# Mutating a minibinder against a peptidase C39-like protein

The target was a peptidase C39-like domain-containing protein from Ramlibacter ginsenosidimutans, possibly a single domain of it.

Target sequence: MFQAQHASSWCWAASIAMILRRYGLDVPQDEVVRTAFGLAANERASMQAVAALLNRGWNDAQGRAVVISSRPLPPWRRSFGLAAPEVLDELAQGRPLLLAAQQHAMVLIQVIYERRVDGEPLTVAGVRMVQALVLDPGSREWPRSLEPAERRPEFVARIEVEARPARSPAVQAPGAQLAVSR

Starting minibinder, 66 residues: MVLRGSVIAAPAKSPDDGREFILESYRELPDGRVEIVVRRDGRRVREVISAEELDELQRRVRRRLL

Co-folded model of the target and the binder:
Amino acid sequence: MFQAQHASSWCWAASIAMILRRYGLDVPQDEVVRTAFGLAANERASMQAVAALLNRGWNDAQGRAVVISSRPLPPWRRSFGLAAPEVLDELAQGRPLLLAAQQHAMVLIQVIYERRVDGEPLTVAGVRMVQALVLDPGSREWPRSLEPAERRPEFVARIEVEARPARSPAVQAPGAQLAVSR
Amino acid sequence: MVLRGSVIAAPAKSPDDGREFILESYRELPDGRVEIVVRRDGRRVREVISAEELDELQRRVRRRLL
Repeated sequence: MFQAQHASSWCWAASIAMILRRYGLDVPQDEVVRTAFGLAANERASMQAVAALLNRGWNDAQGRAVVISSRPLPPWRRSFGLAAPEVLDELAQGRPLLLAAQQHAMVLIQVIYERRVDGEPLTVAGVRMVQALVLDPGSREWPRSLEPAERRPEFVARIEVEARPARSPAVQAPGAQLAVSR
Repeated sequence: MVLRGSVIAAPAKSPDDGREFILESYRELPDGRVEIVVRRDGRRVREVISAEELDELQRRVRRRLL
């Protein structure tokens, strides 16, 4: 799954490529950049721009057409950090998340948390993040723990992938538009 | 008391480098046992094991995931 970034400004493209590979899609990070910019420029993209660009169609290296969308997770102003229920639920279902902290894109793959349980009957009195592990395309070590300064990410998002339907045989018929976008 | 848990997203697998066993999560229980979720041969399975079994499992899984 891990991919090092191929160019100094491509942490975002490498992170997207790693997530797409999790879903069995082989989209090289150079093609991620080319799709976003029209050419393989060594340029940064803001995480908001990257998220917006992820709501379009792509072709993988095997010629499969797919539609990618992204859904930002709710603002994490809560004291849970990355142990928020929304994050834990996605990871528990095998869905790595796109994460940006300090203007650097990475892939969140694991959260270790603690529940404080007390009372009679036992109830959860608190939850906190202990550690978050990422695939960092700019690091020689993987997975790595997020540093404390990275634990308030600018952006956390799920990338969703749908296979694009094959071209309909009724493309020329006026009625073929009946399954128009919803 | 303080009970630890972990959730881990399984990485996508290339053909032929497939793994028969992936630990996706664990959650310590108040009675000292551990609930785990594993993926084995494409199936997700929930089990309850001892803390000692979890320690051994984590050593094996980290070698295979990295």

The site centred on the target strand running from I109 to V117, flanked by L88, L91, A92 and Q93 in a helix, the G94–P96 loop, R22 and W142. The binder's first strand paired with that target strand through backbone hydrogen bonds.

All structures and outcomes here came from computed predictions, not measurements. Each variant was compared with the parent sequence, meaning the best design up to that point. Mutations always refer to the binder.

## E24L and L66Q

Following E24L and L66Q, the binder was predicted to bind more tightly, and this variant became the parent sequence. Position 24, in the third strand, only grazed target A92 with either side chain. At the C-terminus, glutamine gave up leucine's packing on target W142. Meanwhile, binder S6 gained a hydrogen bond to the target's V111 backbone and packing on its I112. Closer strand pairing may have helped, but neither mutation could be credited alone.

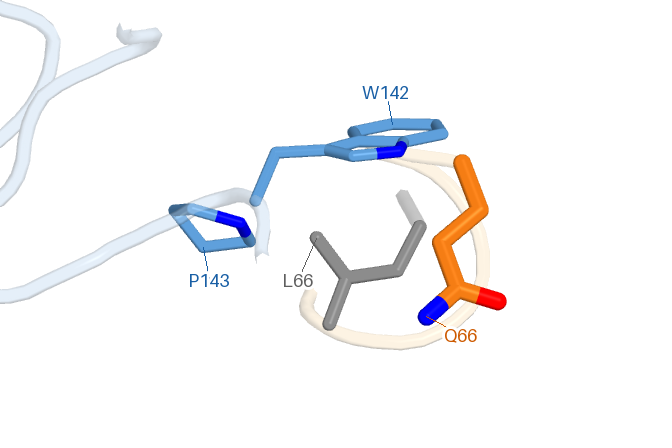
L66Q near target W142 and P143, with the old side chain gray, the new one orange and target residues blue. The close-ups each come from a single predicted structure, whose polar contacts are dashed; a bond that most other predictions lack is treated as absent in the text.

## G5E and K13R

Together, G5E and K13R were predicted to be detrimental to binding. In the first strand, E5 kept glycine's backbone bond to target Y113, added a hydrogen bond to it, packed on Y113 and R115, and formed a salt bridge with R115. Position 13, in the second strand, made no lasting contact either way. Binder E28 and P30 lost their contacts with target R115 and L122, perhaps offsetting those gains. The parent sequence stayed.

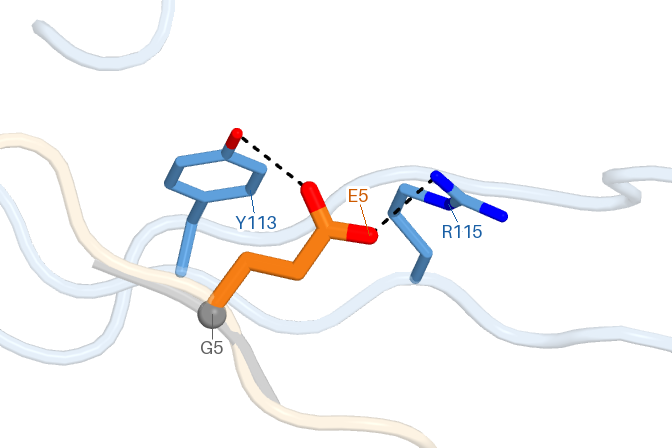
G5E beside target Y113 and R115.

## I8V and E28V

Scoring I8V with E28V suggested much poorer binding, and the complex could not be modelled reliably. I8, ending the first strand, had packed on target Q110, while E28 in the third strand had a backbone hydrogen bond to target R115. Valine's shorter reach might have weakened the Q110 contact, but either mutation could have been responsible. Neither was kept.

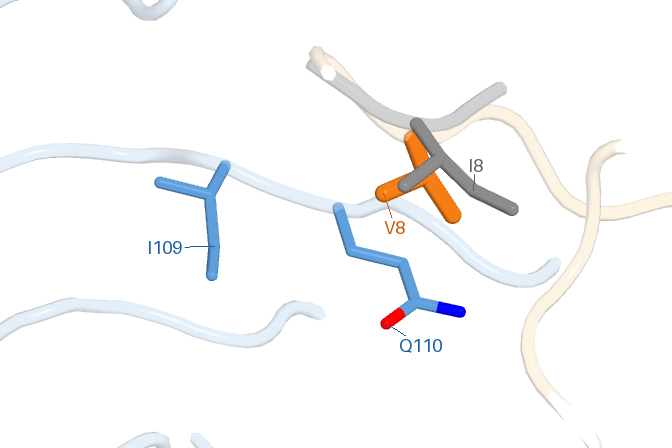
I8V beside target I109 and Q110.

## G5E and R62Y

With G5E and R62Y, the binder was expected to bind about as tightly as the parent sequence, which was retained. E5 again engaged target Y113 and R115, and binder E28 again lost its bond. In the binder's helix, R62 had made no stable contact, whereas tyrosine hydrogen-bonded to target Q110 and packed on L133 and P143. The added contacts brought no net predicted gain.

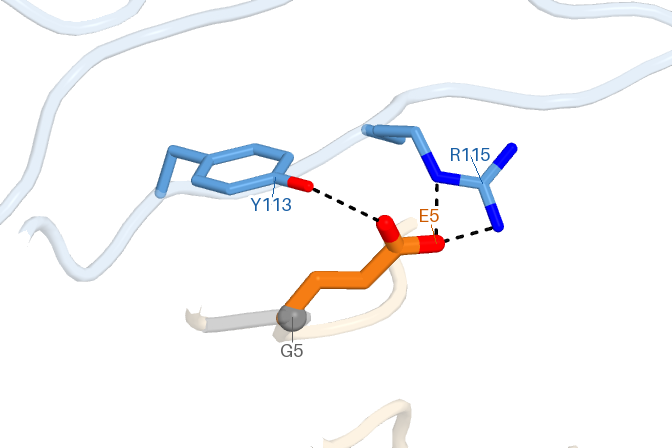
G5E with target Y113 and R115.

## A9P and R44K

A9P combined with R44K was predicted to be strongly detrimental, gave no dependable binding mode and was discarded. A9, just past the first strand, had nestled against target L91, G94, R95 and P96, with a backbone hydrogen bond to I109. Proline lacks an amide hydrogen and constrains the backbone, so it may have disrupted this arrangement. R44, in the fifth strand, had bonded to the target's A92 backbone, which the shorter lysine might not reach.

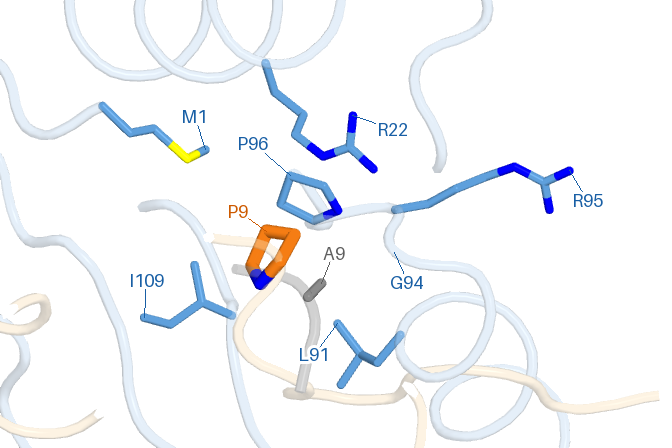
A9P laid onto the parent's pose, among target residues including L91, G94, P96 and I109.

## A9R and L65F

The prediction for A9R with L65F suggested far poorer binding, with no credible placement on the target. Arginine probably crowded the space alanine had occupied, and it brought positive charge toward target R95 and R22. L65, in the C-terminal tail, had no stable contact to lose, though a contribution from phenylalanine could not be excluded. The parent sequence stood.

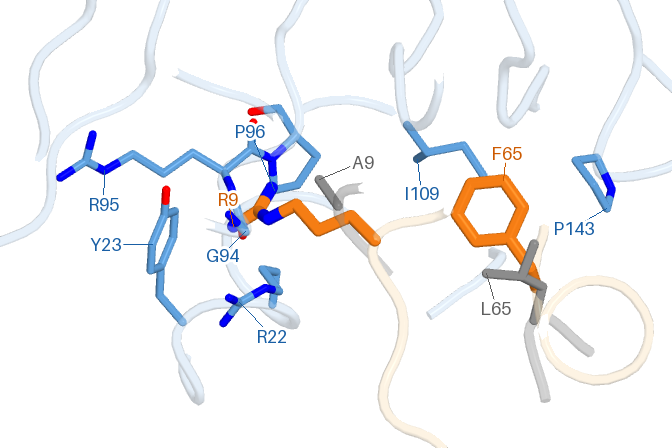
A9R and L65F laid onto the parent's pose, near target R22, R95, P96, I109 and P143.

## I8Q and R44Y

Following I8Q and R44Y, the binder was predicted to bind far less tightly, and its position became uncertain. Glutamine replaced the branched hydrocarbon that had rested on target Q110 with a polar group. Tyrosine replaced the flexible arginine that had reached the target's A92 backbone. Either change could have unsettled the interface, and both were dropped.

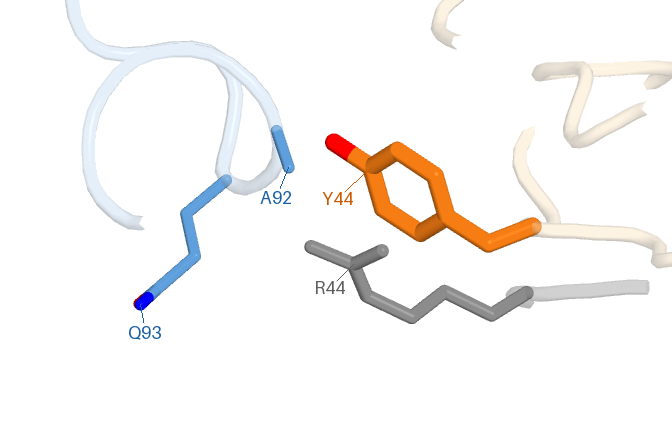
R44Y laid onto the parent's pose, beside target A92 and Q93.

## A9E and Q66D

Applied together, A9E and Q66D were predicted to be very harmful to binding and were not kept. E9 formed a salt bridge with target R22 and still touched G94, but lost alanine's packing on L91, R95 and P96 and its backbone bond to I109. The terminal D66 merely brushed target W142. A charge pair apparently could not replace alanine's close fit.

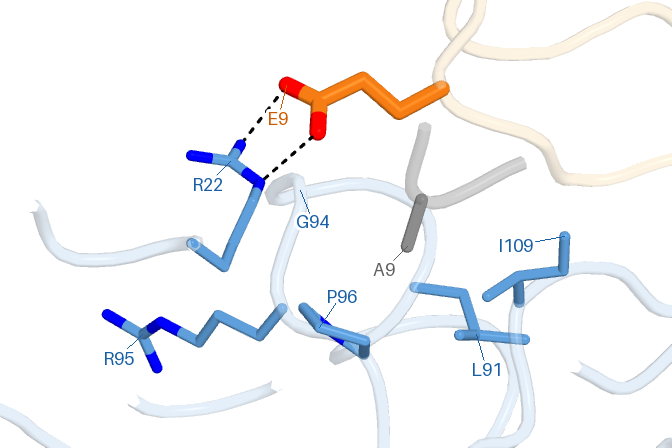
A9E among target R22, L91, G94, R95, P96 and I109.

## G5E and I22E

Scoring G5E with I22E suggested better binding, and this variant became the parent sequence. E5 made its familiar contacts with target Y113 and R115. In the third strand, I22 had no lasting contact, but glutamate formed a salt bridge with the target's R22. Binder M1, R39 and L65 gained contacts with target V117, Q93 and F2 respectively, while binder E28 and P30 lost theirs. Since earlier G5E variants had not improved, the new charge pair plausibly mattered, although I22E was never tried alone.

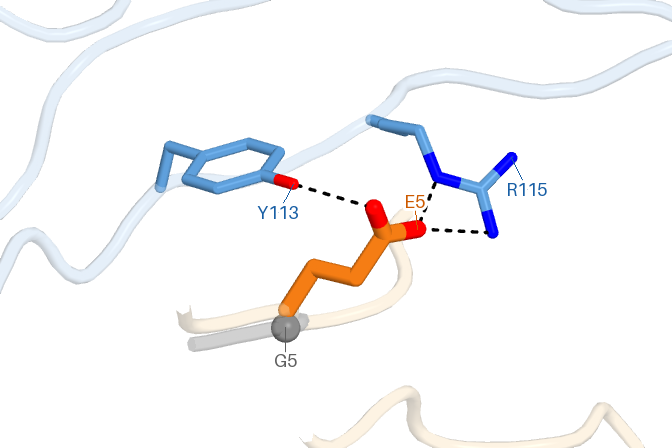
G5E next to target Y113 and R115.

## Q58M and R62Y

After Q58M and R62Y, both in the helix, the binder was predicted to bind about as tightly as before. Methionine, like glutamine, only skimmed target Q110. Y62 hydrogen-bonded to Q110 and packed on target P143, where arginine had contributed no stable contact. Once again these additions brought no computed advantage, and the parent sequence remained.

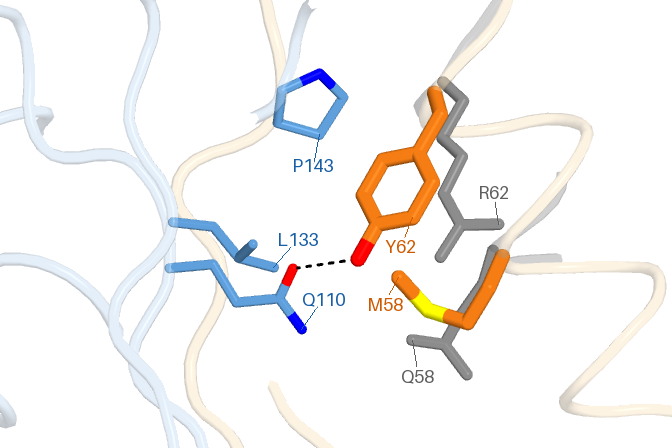
R62Y and Q58M near target Q110, L133 and P143.

## R4Q and E22Y

R4Q paired with E22Y was predicted to be severely detrimental, so neither was carried forward. In the first strand, Q4 still packed on target I112 but lost arginine's salt bridge with E114. Y22 lost the salt bridge with target R22 and found no replacement. Hydrogen bonds to target Q93 and F2 also disappeared. The result fitted a need for complementary charges without showing which pair mattered more.

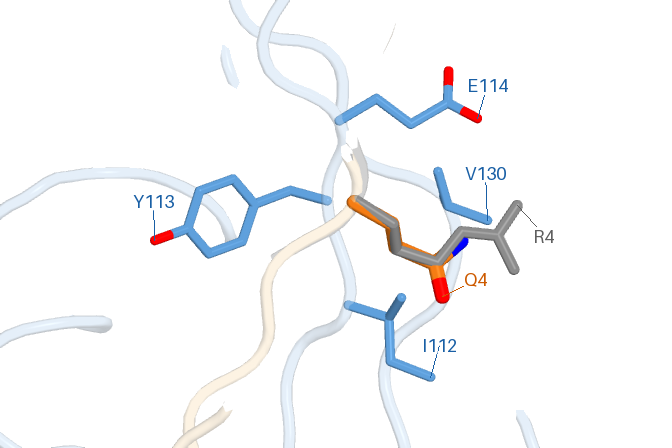
R4Q beside target I112, Y113, E114 and V130.

## R62Y and L65Y

Modelling R62Y with L65Y suggested much poorer binding, leaving the parent sequence in place. Y62 bonded to target Q110 and packed on Q110, L133 and P143. L65 had by now settled against target I109, L135 and P143; tyrosine kept the I109 and L135 packing and the backbone bond to target F2, but traded P143 for the target's M1. The contacts did not explain so large a drop, though the two nearby rings may have competed for space.

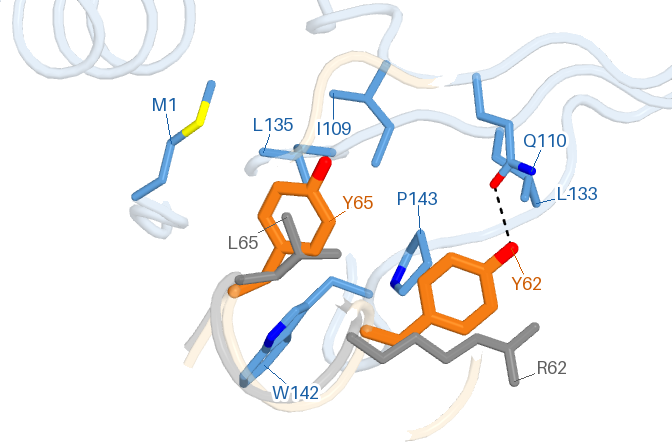
L65Y and R62Y among target M1, I109, Q110, L133, L135 and P143.

## I8A and R44P

Following I8A and R44P, the binder was expected to bind far less tightly, and no reliable complex emerged. Alanine removed most of the side chain that had packed on target Q110. Proline could not reproduce R44's hydrogen bonds to target A92 and Q93, and it generally fits strands poorly. Their effects could not be separated, and both were set aside.

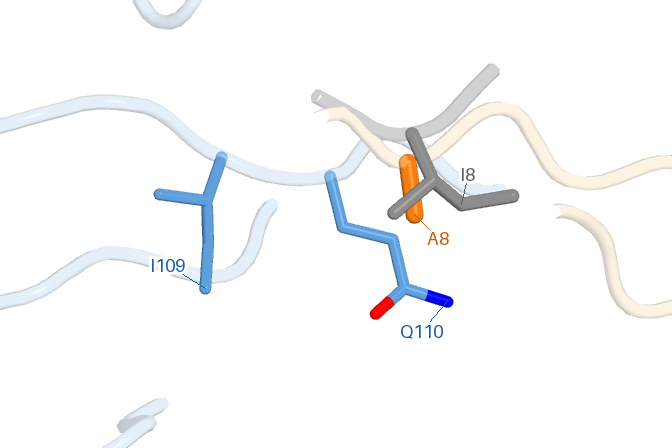
I8A beside target I109 and Q110.

## P11R, R63A and L65Y

The combination of P11R, R63A and L65Y was predicted to be beneficial and became the parent sequence. In the loop after the first strand, proline had made no stable contact; R11 packed on target R22 and hydrogen-bonded to its backbone, despite their like charges. Position 63, in the helix, stayed out of contact. Y65 gave up leucine's contacts with target F2, I109, L135 and P143 to pack on target M1 and W142. L65Y had fared badly alongside R62Y, so its effect seemed to depend on context, and no single mutation could be credited.

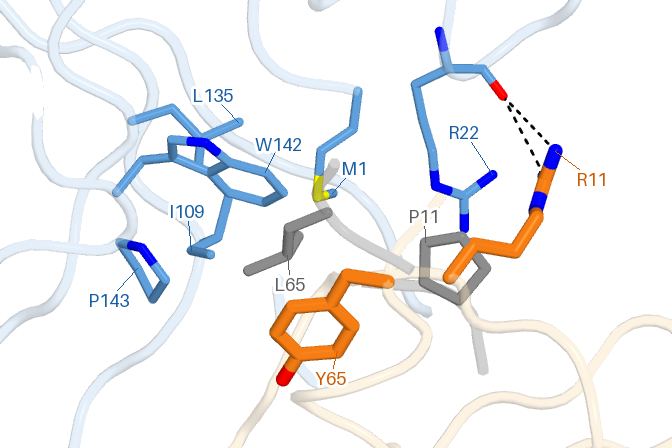
L65Y and P11R near target M1, R22, I109, L135, W142 and P143.

## L24M and Y65F

Scoring L24M with Y65F suggested poorer binding, and the parent sequence was kept. M24, like leucine, only grazed target A92–G94, and it no longer reached L91. Without the hydroxyl, F65 held on to target W142 but exchanged the target's M1 for I109 and P143. Binder R39 also lost its bond to the target's Q93 backbone, which may have contributed.

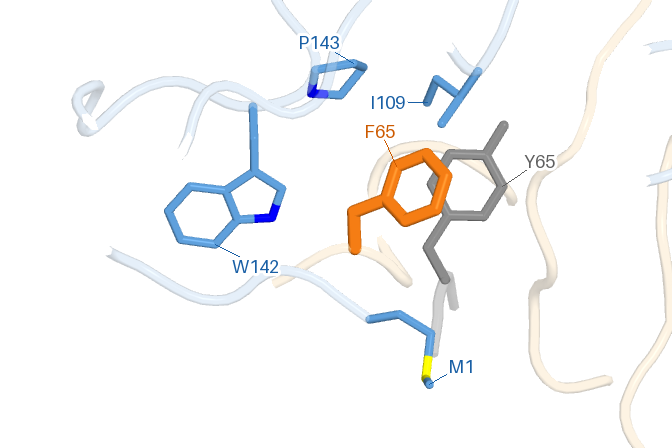
Y65F among target M1, I109, W142 and P143.

## R44L and Y65F

With R44L and Y65F, the binder was predicted to bind less tightly, so neither was retained. R44 by then only brushed target A92 and Q93, and leucine made no lasting contact. F65 kept target M1 and W142 and added I109 and P143, but binder Q66 lost its backbone bond to target M1. Both Y65F variants hinted that tyrosine positioned the tail better, although each carried another mutation.

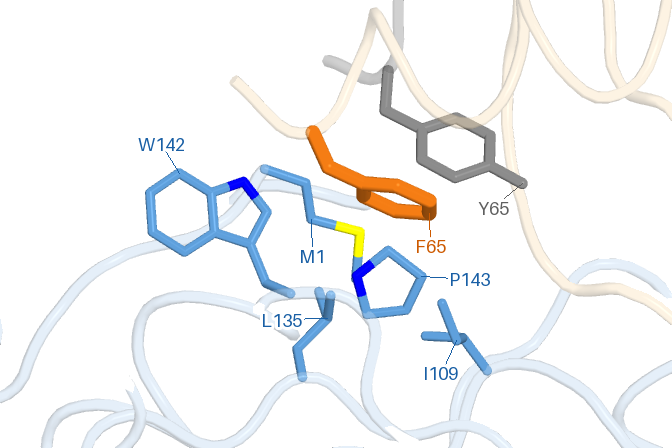
Y65F near target M1, I109, L135, W142 and P143, with the old binder laid onto the new pose.

## E5K, I8H and R11Y

Together, E5K, I8H and R11Y were predicted to be highly detrimental, gave no trustworthy binding mode and were discarded. Lysine reversed the charge that had paired with target R115, histidine replaced the aliphatic contact on Q110, and tyrosine replaced the arginine that had bonded to target R22. Repulsion from R115 and poorer packing on Q110 were both plausible causes.

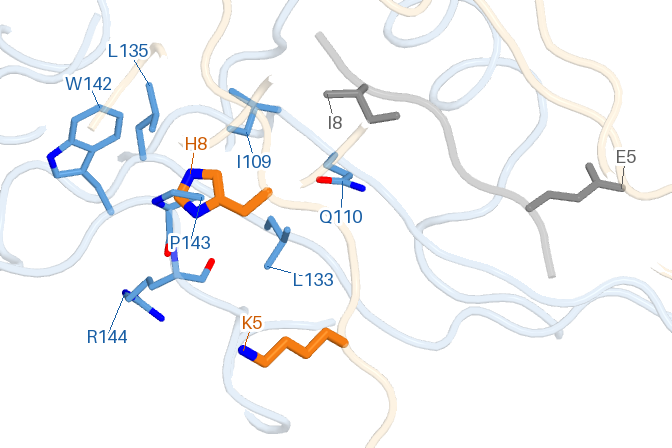
E5K and I8H laid onto the parent's pose, with target residues including I109, Q110, L133 and W142.

## R11Y and Y65M

Modelling R11Y with Y65M suggested poorer binding, and the parent sequence stayed. Y11 still packed on and hydrogen-bonded to target R22, without the like charge, but arginine's bond to that backbone was gone. M65 packed on target I109 and P143 instead of M1 and W142, while binder Q66 moved onto W142. Losing the backbone bond or rearranging the tail could have accounted for the decline.

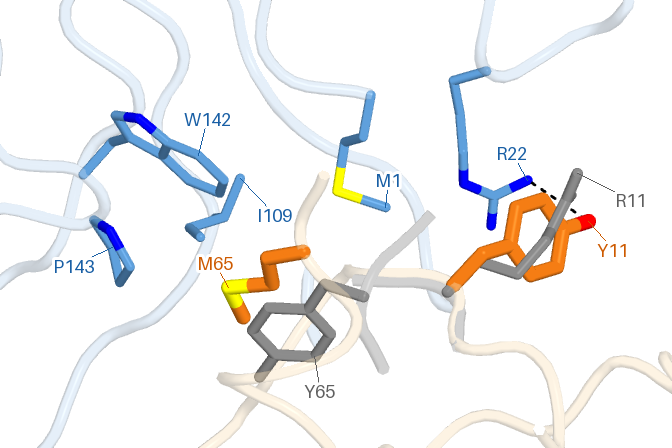
Y65M and R11Y near target M1, R22, I109, W142 and P143.

## The final design

The best design came from the P11R, R63A and L65Y variant and also carried G5E, I22E, E24L and L66Q. It was predicted to bind far better than the start, with a confidently modelled interface.

Final sequence: MVLRESVIAARAKSPDDGREFELLSYRELPDGRVEIVVRRDGRRVREVISAEELDELQRRVRARYQ

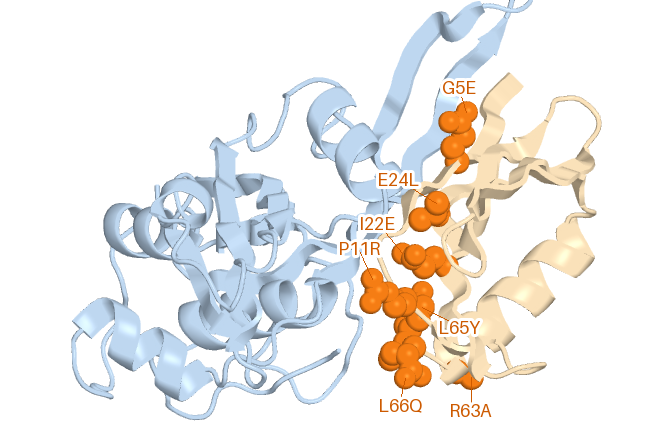
The final complex, with the target pale blue, the binder pale orange and side chains that differ from the start as orange spheres.

## What this target wants from a binder

The predictions favored a binder strand paired along target I109–V117, with backbone bonds from positions 1, 3, 5, 7 and 9. Binder V7 supplied hydrophobic packing on target L88, L91 and A92, and S6 supplied hydrogen bonds, though neither was varied. Isoleucine at 8 and a small alanine at 9 appeared important: every variant changing either fared far worse, always with other mutations present.

Around that strand, the predictions favored complementary charges, with binder R4 facing target E114, E5 facing R115, and E22 facing target R22. The best design also used arginine at 11 to reach the target's R22 backbone and tyrosine at 65 against target M1 and W142.

The models argued against proline or long charged side chains at 9, smaller or polar ones at 8, removing the charge pairs, replacing R44, and combining tyrosines at 62 and 65. Extra contacts from the binder's helix brought no predicted gain.